Designing an antibody Fv against the putative phosphatase YieH

The target is YieH, a putative phosphatase from Flavobacteriaceae, and the sequence used here may be just one domain of it.

Target: MKQYKCVIFDCDGVLVDSEPVSIQVLVDIANEYGANIDLAYGMEHFKGSFFDACKRMISELAQKELPDSLESEYRQRSLKLLKKI

Starting binder: VH: DVQLQESGPSLVKPSQTLSLTCSVTGDIKKLPVASWIRKFPGNRLEYMGYVNYGGNTIYNPSLKSRISITRDTSKNQYYLDLNSVTTEDTATYYCANQLKGYWGQGTLVTVSA VL: DIVLTQSPATLSVTPGNSVSLSCRASQSVEKQLHWYQQKSHESPRLLIKFASKSMSGIPSRFSGSGSGTDFTLSINSVETEDFGMYFCQQVDDQPQTFGGGTKLEIK

The site combines a loop at G34 to I37, helical residues including Y41, M57, E60 and L61, and another loop at Q63 to E65. At the start, VH covers the first loop and the helical patch and reaches Q63, while VL meets K64 and E65. Binder residues are labeled VH or VL and numbered sequentially along each chain; unlabeled residues belong to the target. All structures here are modeled, so read every effect on binding as a prediction rather than a measurement. Each design is built on and compared with the parent sequence, the best one so far.

The first design combines VH V33→P, VH N52→S, VH L99→F and VL F50→Y. In the parent, VH V33 packs against L61, VH N52 hydrogen-bonds to the backbone of A35 and N36, VH L99 contacts E60 and Q63, and VL F50 lies against K64 and E65. In the model, these changes make the binder less sticky toward the target. No reliable pose emerges, and no single change can be blamed.

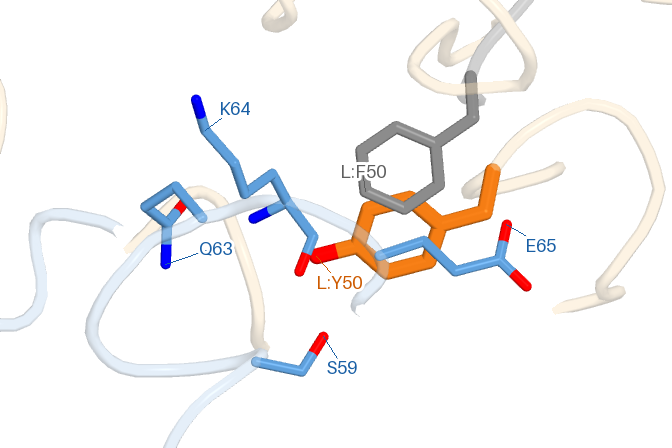
VL F50→Y near Q63, K64 and E65, with the old side chain gray, the new one orange and the target's residues blue. Each close-up shows one of several predicted models, with close polar atoms joined by dashes; the text counts only contacts that most of the models share.

Consider VH V33→F alone, which enlarges a side chain resting on L61. Predicted binding stays about the same. The ring packs against E60 and Q63 instead, and Q63 gains hydrogen bonds from VH Y47, VH Q98 and VL Q96 while losing its packing with VH L99. The gains and losses seem to cancel.

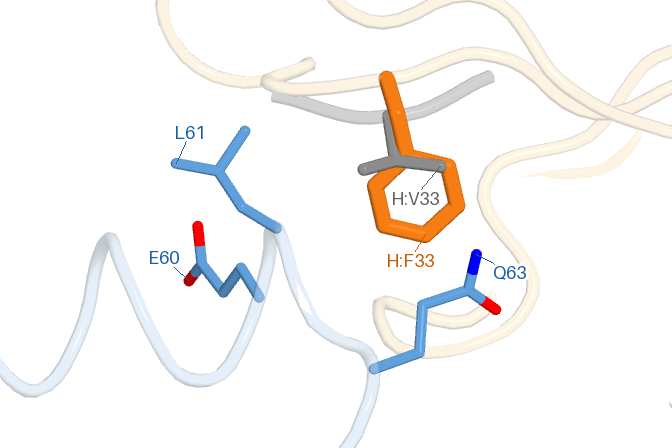
VH V33→F with E60, L61 and Q63.

Next come VL Q32→W and VL K53→Y. The glutamine packs against K64 and hydrogen-bonds to the E65 backbone, and the lysine forms a salt bridge with E65. The resulting complex is likely looser than the parent's, and its geometry is uncertain. Trading polar partners of a charged loop for bulky rings may be the cost.

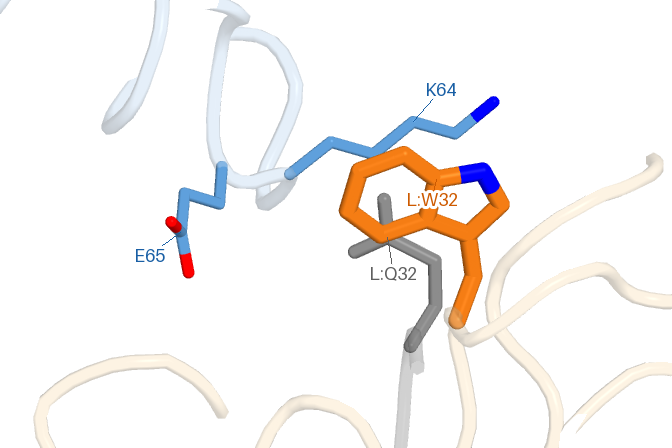
VL Q32→W with K64 and E65.

VH G54→D adds a side chain where there is no steady contact, and VL D92→E lengthens a residue whose backbone hydrogen-bonds to K64. The predicted affinity trails that of the parent sequence. The model cannot place this binder with confidence. Glycine often permits turns that other residues strain, but either change could be responsible.

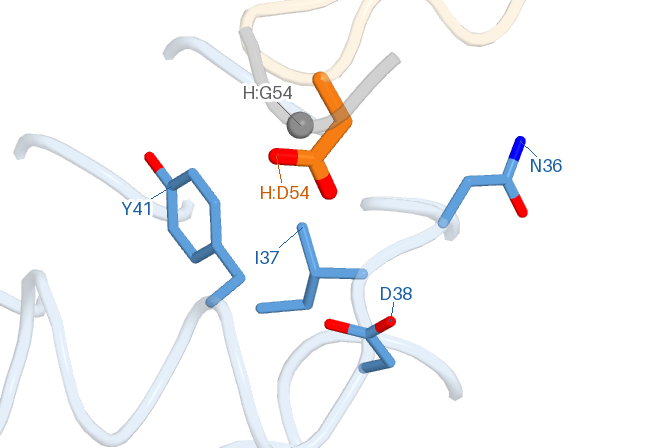
VH G54→D near N36, I37, D38 and Y41.

VH V33→S puts a small polar group in place of the valine against L61. This leaves the modeled binder less sticky, with no dependable pose. Since phenylalanine is tolerated here, the position probably needs some nonpolar bulk.

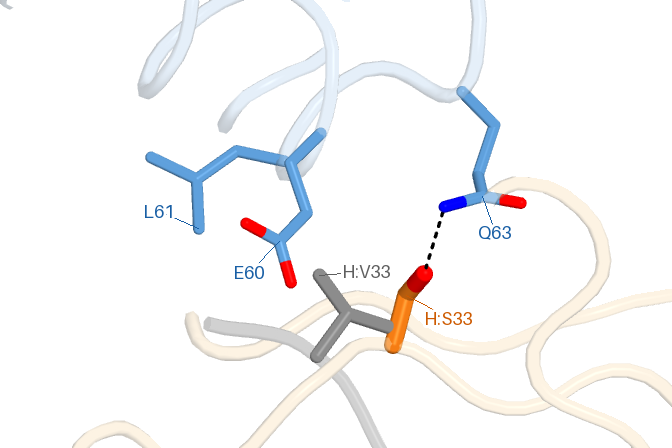
VH V33→S near E60, L61 and Q63.

Take VL K53→S, which removes the lysine paired with E65. It tends to leave predicted binding alone. Serine makes no steady contact, so the salt bridge appears dispensable, as exposed ion pairs often are. Losing that bridge is therefore unlikely to explain the earlier result with VL Q32→W and VL K53→Y by itself.

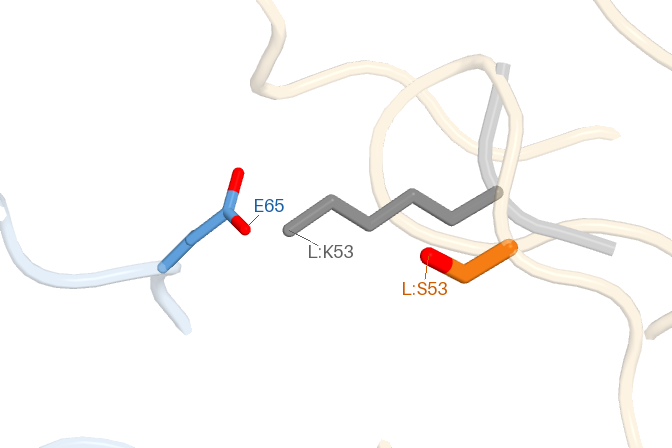
VL K53→S with E65.

VH P32→L and VL F50→N replace a proline that packs against E60 and L61 and the ring beside K64 and E65. The complex is likely no different in strength from the parent's. The leucine keeps the proline's contacts, reaches M57 and hydrogen-bonds to E60 through its backbone, while the asparagine packs only against E65. VH N97 and VH Q98 gain hydrogen bonds to Q63, and VH L99 leaves E60. A gain at one position could be masking a loss at the other.

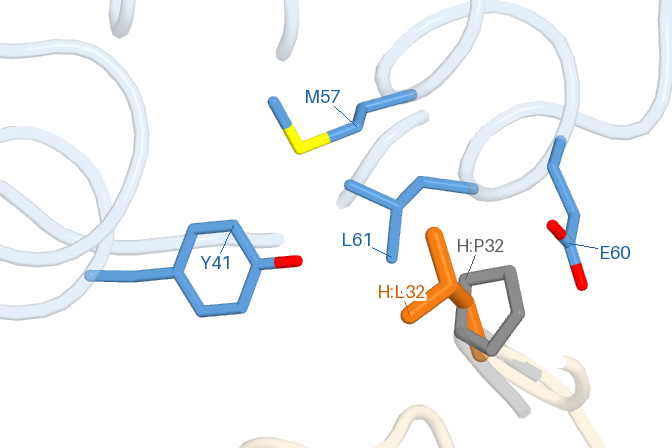
VH P32→L with Y41, M57, E60 and L61.

VH V33→I and VH Y53→H alter residues that pack against L61 and Y41, respectively. The computed affinity roughly equals the parent's. Isoleucine shifts to Q63, and histidine only grazes Y41 and H45, which suggests that close ring packing on Y41 is not essential.

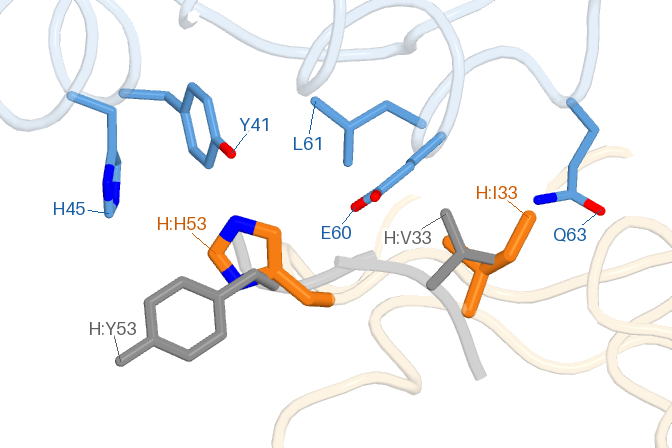
VH V33→I and VH Y53→H with Y41, H45, E60, L61 and Q63.

Now VL F50→N appears alone, removing the ring from K64 and E65. The binder is predicted to be less sticky, and it finds no convincing pose. The ring probably gives the long stems of those side chains a surface to lie on. Because the same change is neutral alongside VH P32→L, that leucine seems to compensate.

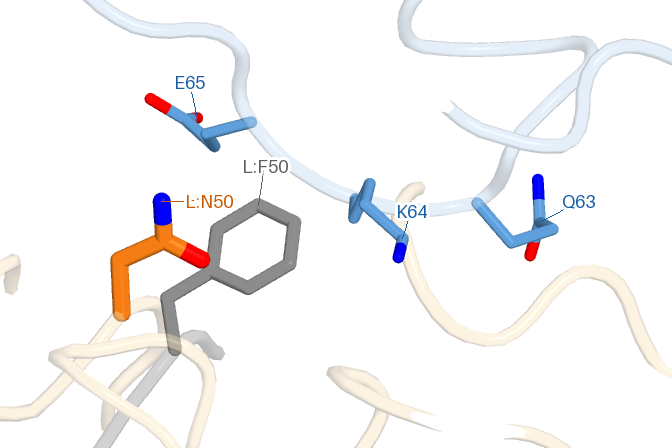
VL F50→N near Q63, K64 and E65.

Consider VH Q98→R with VL V91→P, where the glutamine only brushes Q63 and the valine only brushes Q63 and K64. The pair tends to worsen predicted binding, and the pose becomes unreliable. Such faint contacts do not explain the loss, though added bulk or a constrained backbone could reshape these central loops.

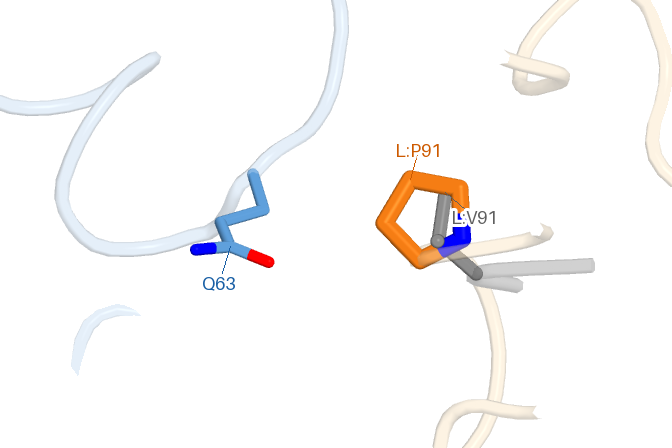
VL V91→P near Q63.

VL F50→W enlarges the ring against K64 and E65. This complex is likely about as tight as the parent's. Tryptophan keeps the same partners, although VH L99 loses its packing on Q63. A larger aromatic face apparently does the same job.

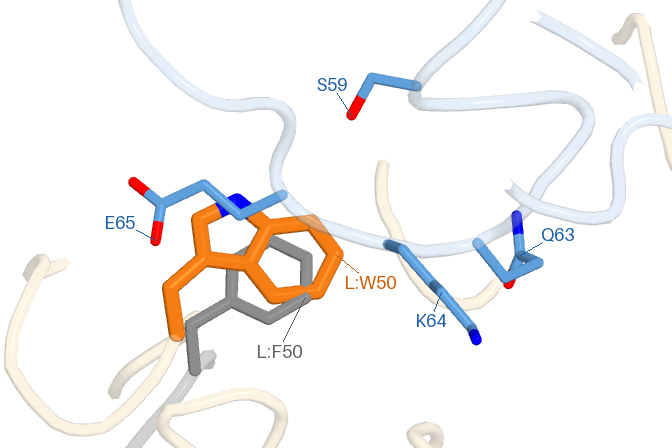
VL F50→W with S59, Q63, K64 and E65.

VH T57→N changes a residue whose backbone hydrogen-bonds to N36. The expected affinity matches that of the parent sequence. The asparagine scarcely meets N36, but VH Y50 gains a hydrogen bond to it, perhaps making up the difference.

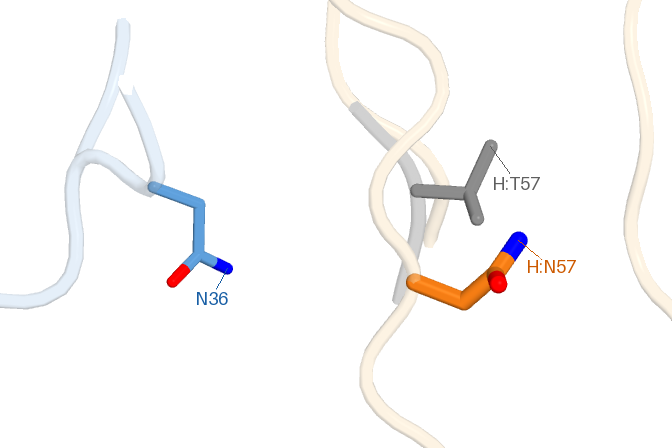
VH T57→N with N36.

VL F50→I swaps the ring on K64 and E65 for a branched aliphatic group. In the model, the binder becomes less sticky and has no trustworthy pose. With tryptophan tolerated and both asparagine and isoleucine disfavored on their own, a flat aromatic face seems to matter more than hydrophobicity alone.

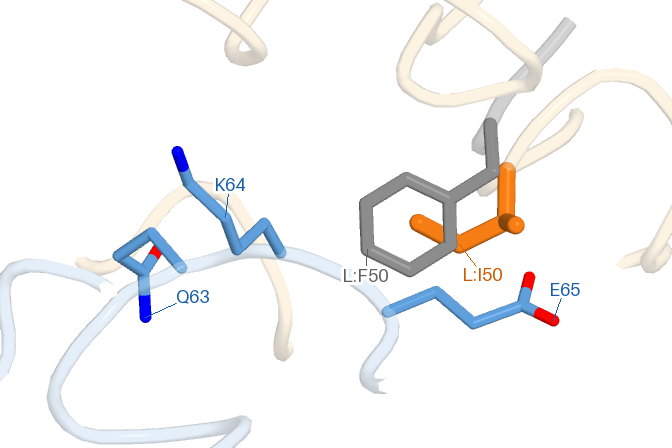
VL F50→I near Q63, K64 and E65.

Take VH N56→Y, at an asparagine that packs against N36 and hydrogen-bonds to its backbone. The change tends to improve predicted binding, and this design becomes the parent sequence. Tyrosine keeps the packing without the hydrogen bond, and VH L99 again loses its packing on Q63. A broader surface against N36 may help, but the contacts do not clearly account for the gain.

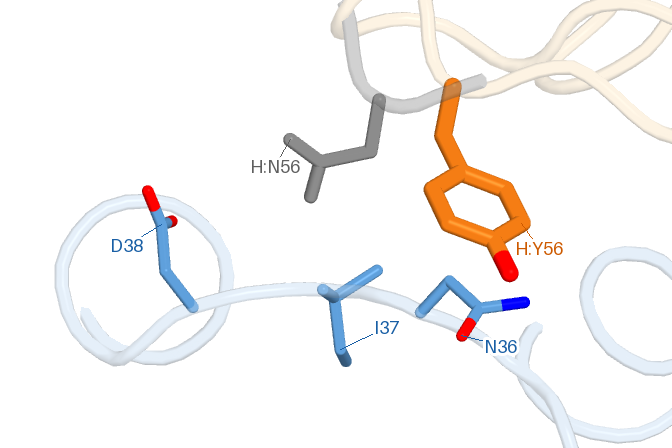
VH N56→Y with N36, I37 and D38.

VH P32→L returns, this time with VH L99→P. The old proline packs against E60 and L61, and the old leucine against E60. The complex is likely tighter than the parent's, so both changes carry forward. VH L32 again adds M57 and a backbone hydrogen bond to E60, which proline, lacking an amide hydrogen, cannot donate. VH P99 packs against E60 and Q63, and Q63 also gains packing from VH V33 and hydrogen bonds from VH Y47 and VL Q96. Fuller enclosure of the site plausibly helps, though neither change is isolated here.

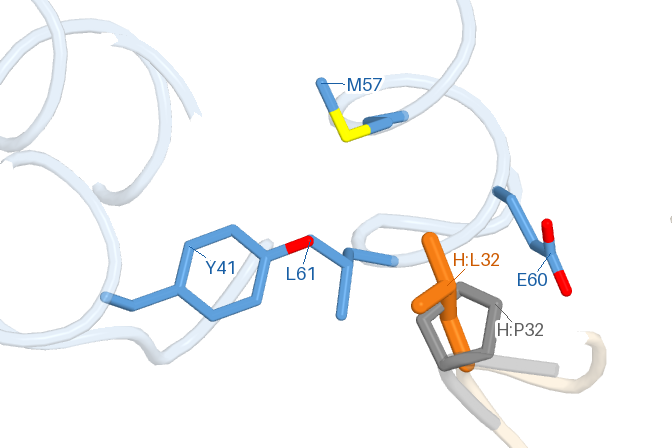
VH P32→L with Y41, M57, E60 and L61.

VH Y53→D replaces a ring that now packs against I37 and Y41. The predicted affinity exceeds the parent's, and the aspartate is kept. It hydrogen-bonds to Y41 while still packing against it, and VH N52 gains contact with L61. A short carboxylate is a good partner for a tyrosine hydroxyl, and it may let the loop sit closer.

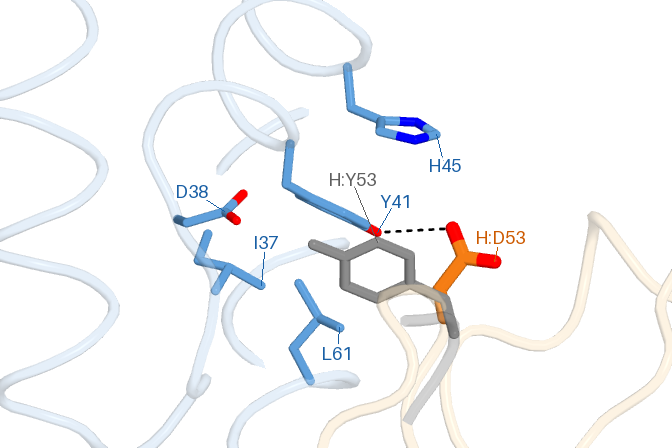
VH Y53→D with I37, D38, Y41, H45 and L61.

The next design combines VH L32→F, VH V33→I, VH Y56→V and VL F50→L. In the parent, VH L32 covers M57, E60 and L61, VH V33 touches E60, L61 and Q63, VH Y56 rests on N36, and VL F50 on K64 and E65. The modeled binder is far less sticky. Most contacts survive, but VH I33 loses E60 and VL L50 loses K64. The latter fits the preference for a ring there, yet these modest losses do not explain so large a drop, and any of the changes could contribute.

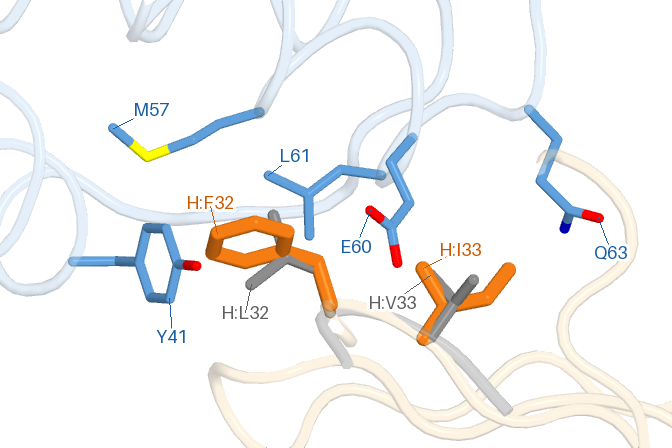
VH L32→F and VH V33→I with Y41, M57, E60, L61 and Q63.

Consider VH K30→E, VH L31→I, VH Y56→N and VH I58→Y together. VH K30 and VH L31 only graze E60, VH Y56 packs against N36, and VH I58 lightly touches N36. The set tends to improve predicted binding, and all four are kept. The restored asparagine regains its hydrogen bond to the N36 backbone, and the VH T57 backbone bonds to N36 again. VH E30 and VH I31 remain marginal, and VH Y58 makes no steady contact. The hydrogen bonds may help, but tyrosine earlier outperformed asparagine at VH 56, so the gain may depend on the other changes.

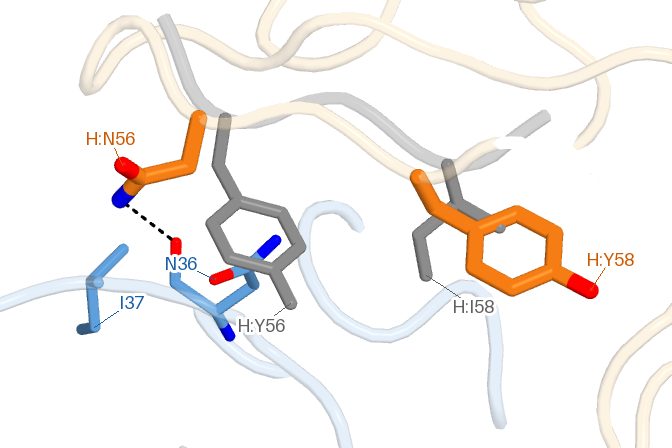
VH Y56→N and VH I58→Y with N36 and I37.

That design is the best overall, with a confidently modeled interface and predicted binding far better than at the start. It carries K30→E, L31→I, P32→L, Y53→D, I58→Y and L99→P, all in VH.

Final binder: VH: DVQLQESGPSLVKPSQTLSLTCSVTGDIKEILVASWIRKFPGNRLEYMGYVNDGGNTYYNPSLKSRISITRDTSKNQYYLDLNSVTTEDTATYYCANQPKGYWGQGTLVTVSA VL: DIVLTQSPATLSVTPGNSVSLSCRASQSVEKQLHWYQQKSHESPRLLIKFASKSMSGIPSRFSGSGSGTDFTLSINSVETEDFGMYFCQQVDDQPQTFGGGTKLEIK

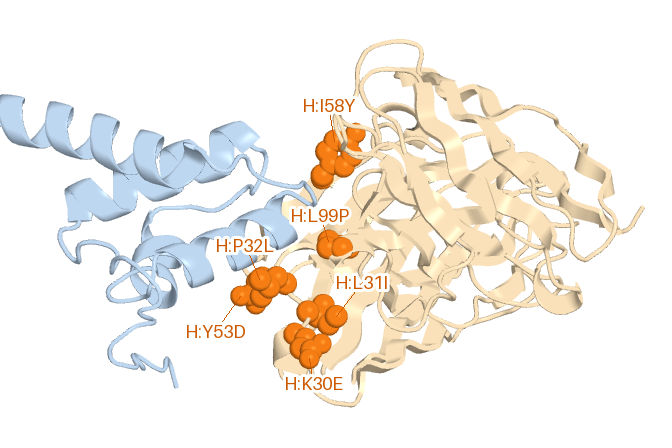
The whole final complex, with the target pale blue, the binder pale orange and the side chains that differ from the start as orange spheres.

For this target, the predictions favor nonpolar cover over the helical patch, with polar contacts around it. Leucine at VH 32 spans M57, E60 and L61, supported by a nonpolar residue such as valine at VH 33. Proline at VH 99, introduced together with that leucine, packs against E60 and Q63. VH N97 and VH K100 supply polar partners for E60, as VH Y47 and VL Q96 do for Q63, although these are not tested individually.

Near the first loop, the predictions favor aspartate at VH 53 to hydrogen-bond with Y41, and a network around N36 from VH Y50, N52, N56 and T57. VH 56 can take asparagine or tyrosine, depending on context. Against K64 and E65, they favor phenylalanine or tryptophan at VL 50, while the salt bridge from VL K53 looks optional.

The clearest things to avoid, by these predictions, are serine at VH 33 and a nonaromatic residue at VL 50. Tryptophan at VL 32, aspartate at VH 54, glutamate at VL 92, arginine at VH 98 and proline at VL 91 also deserve caution, though each appears only in a combination predicted to weaken binding.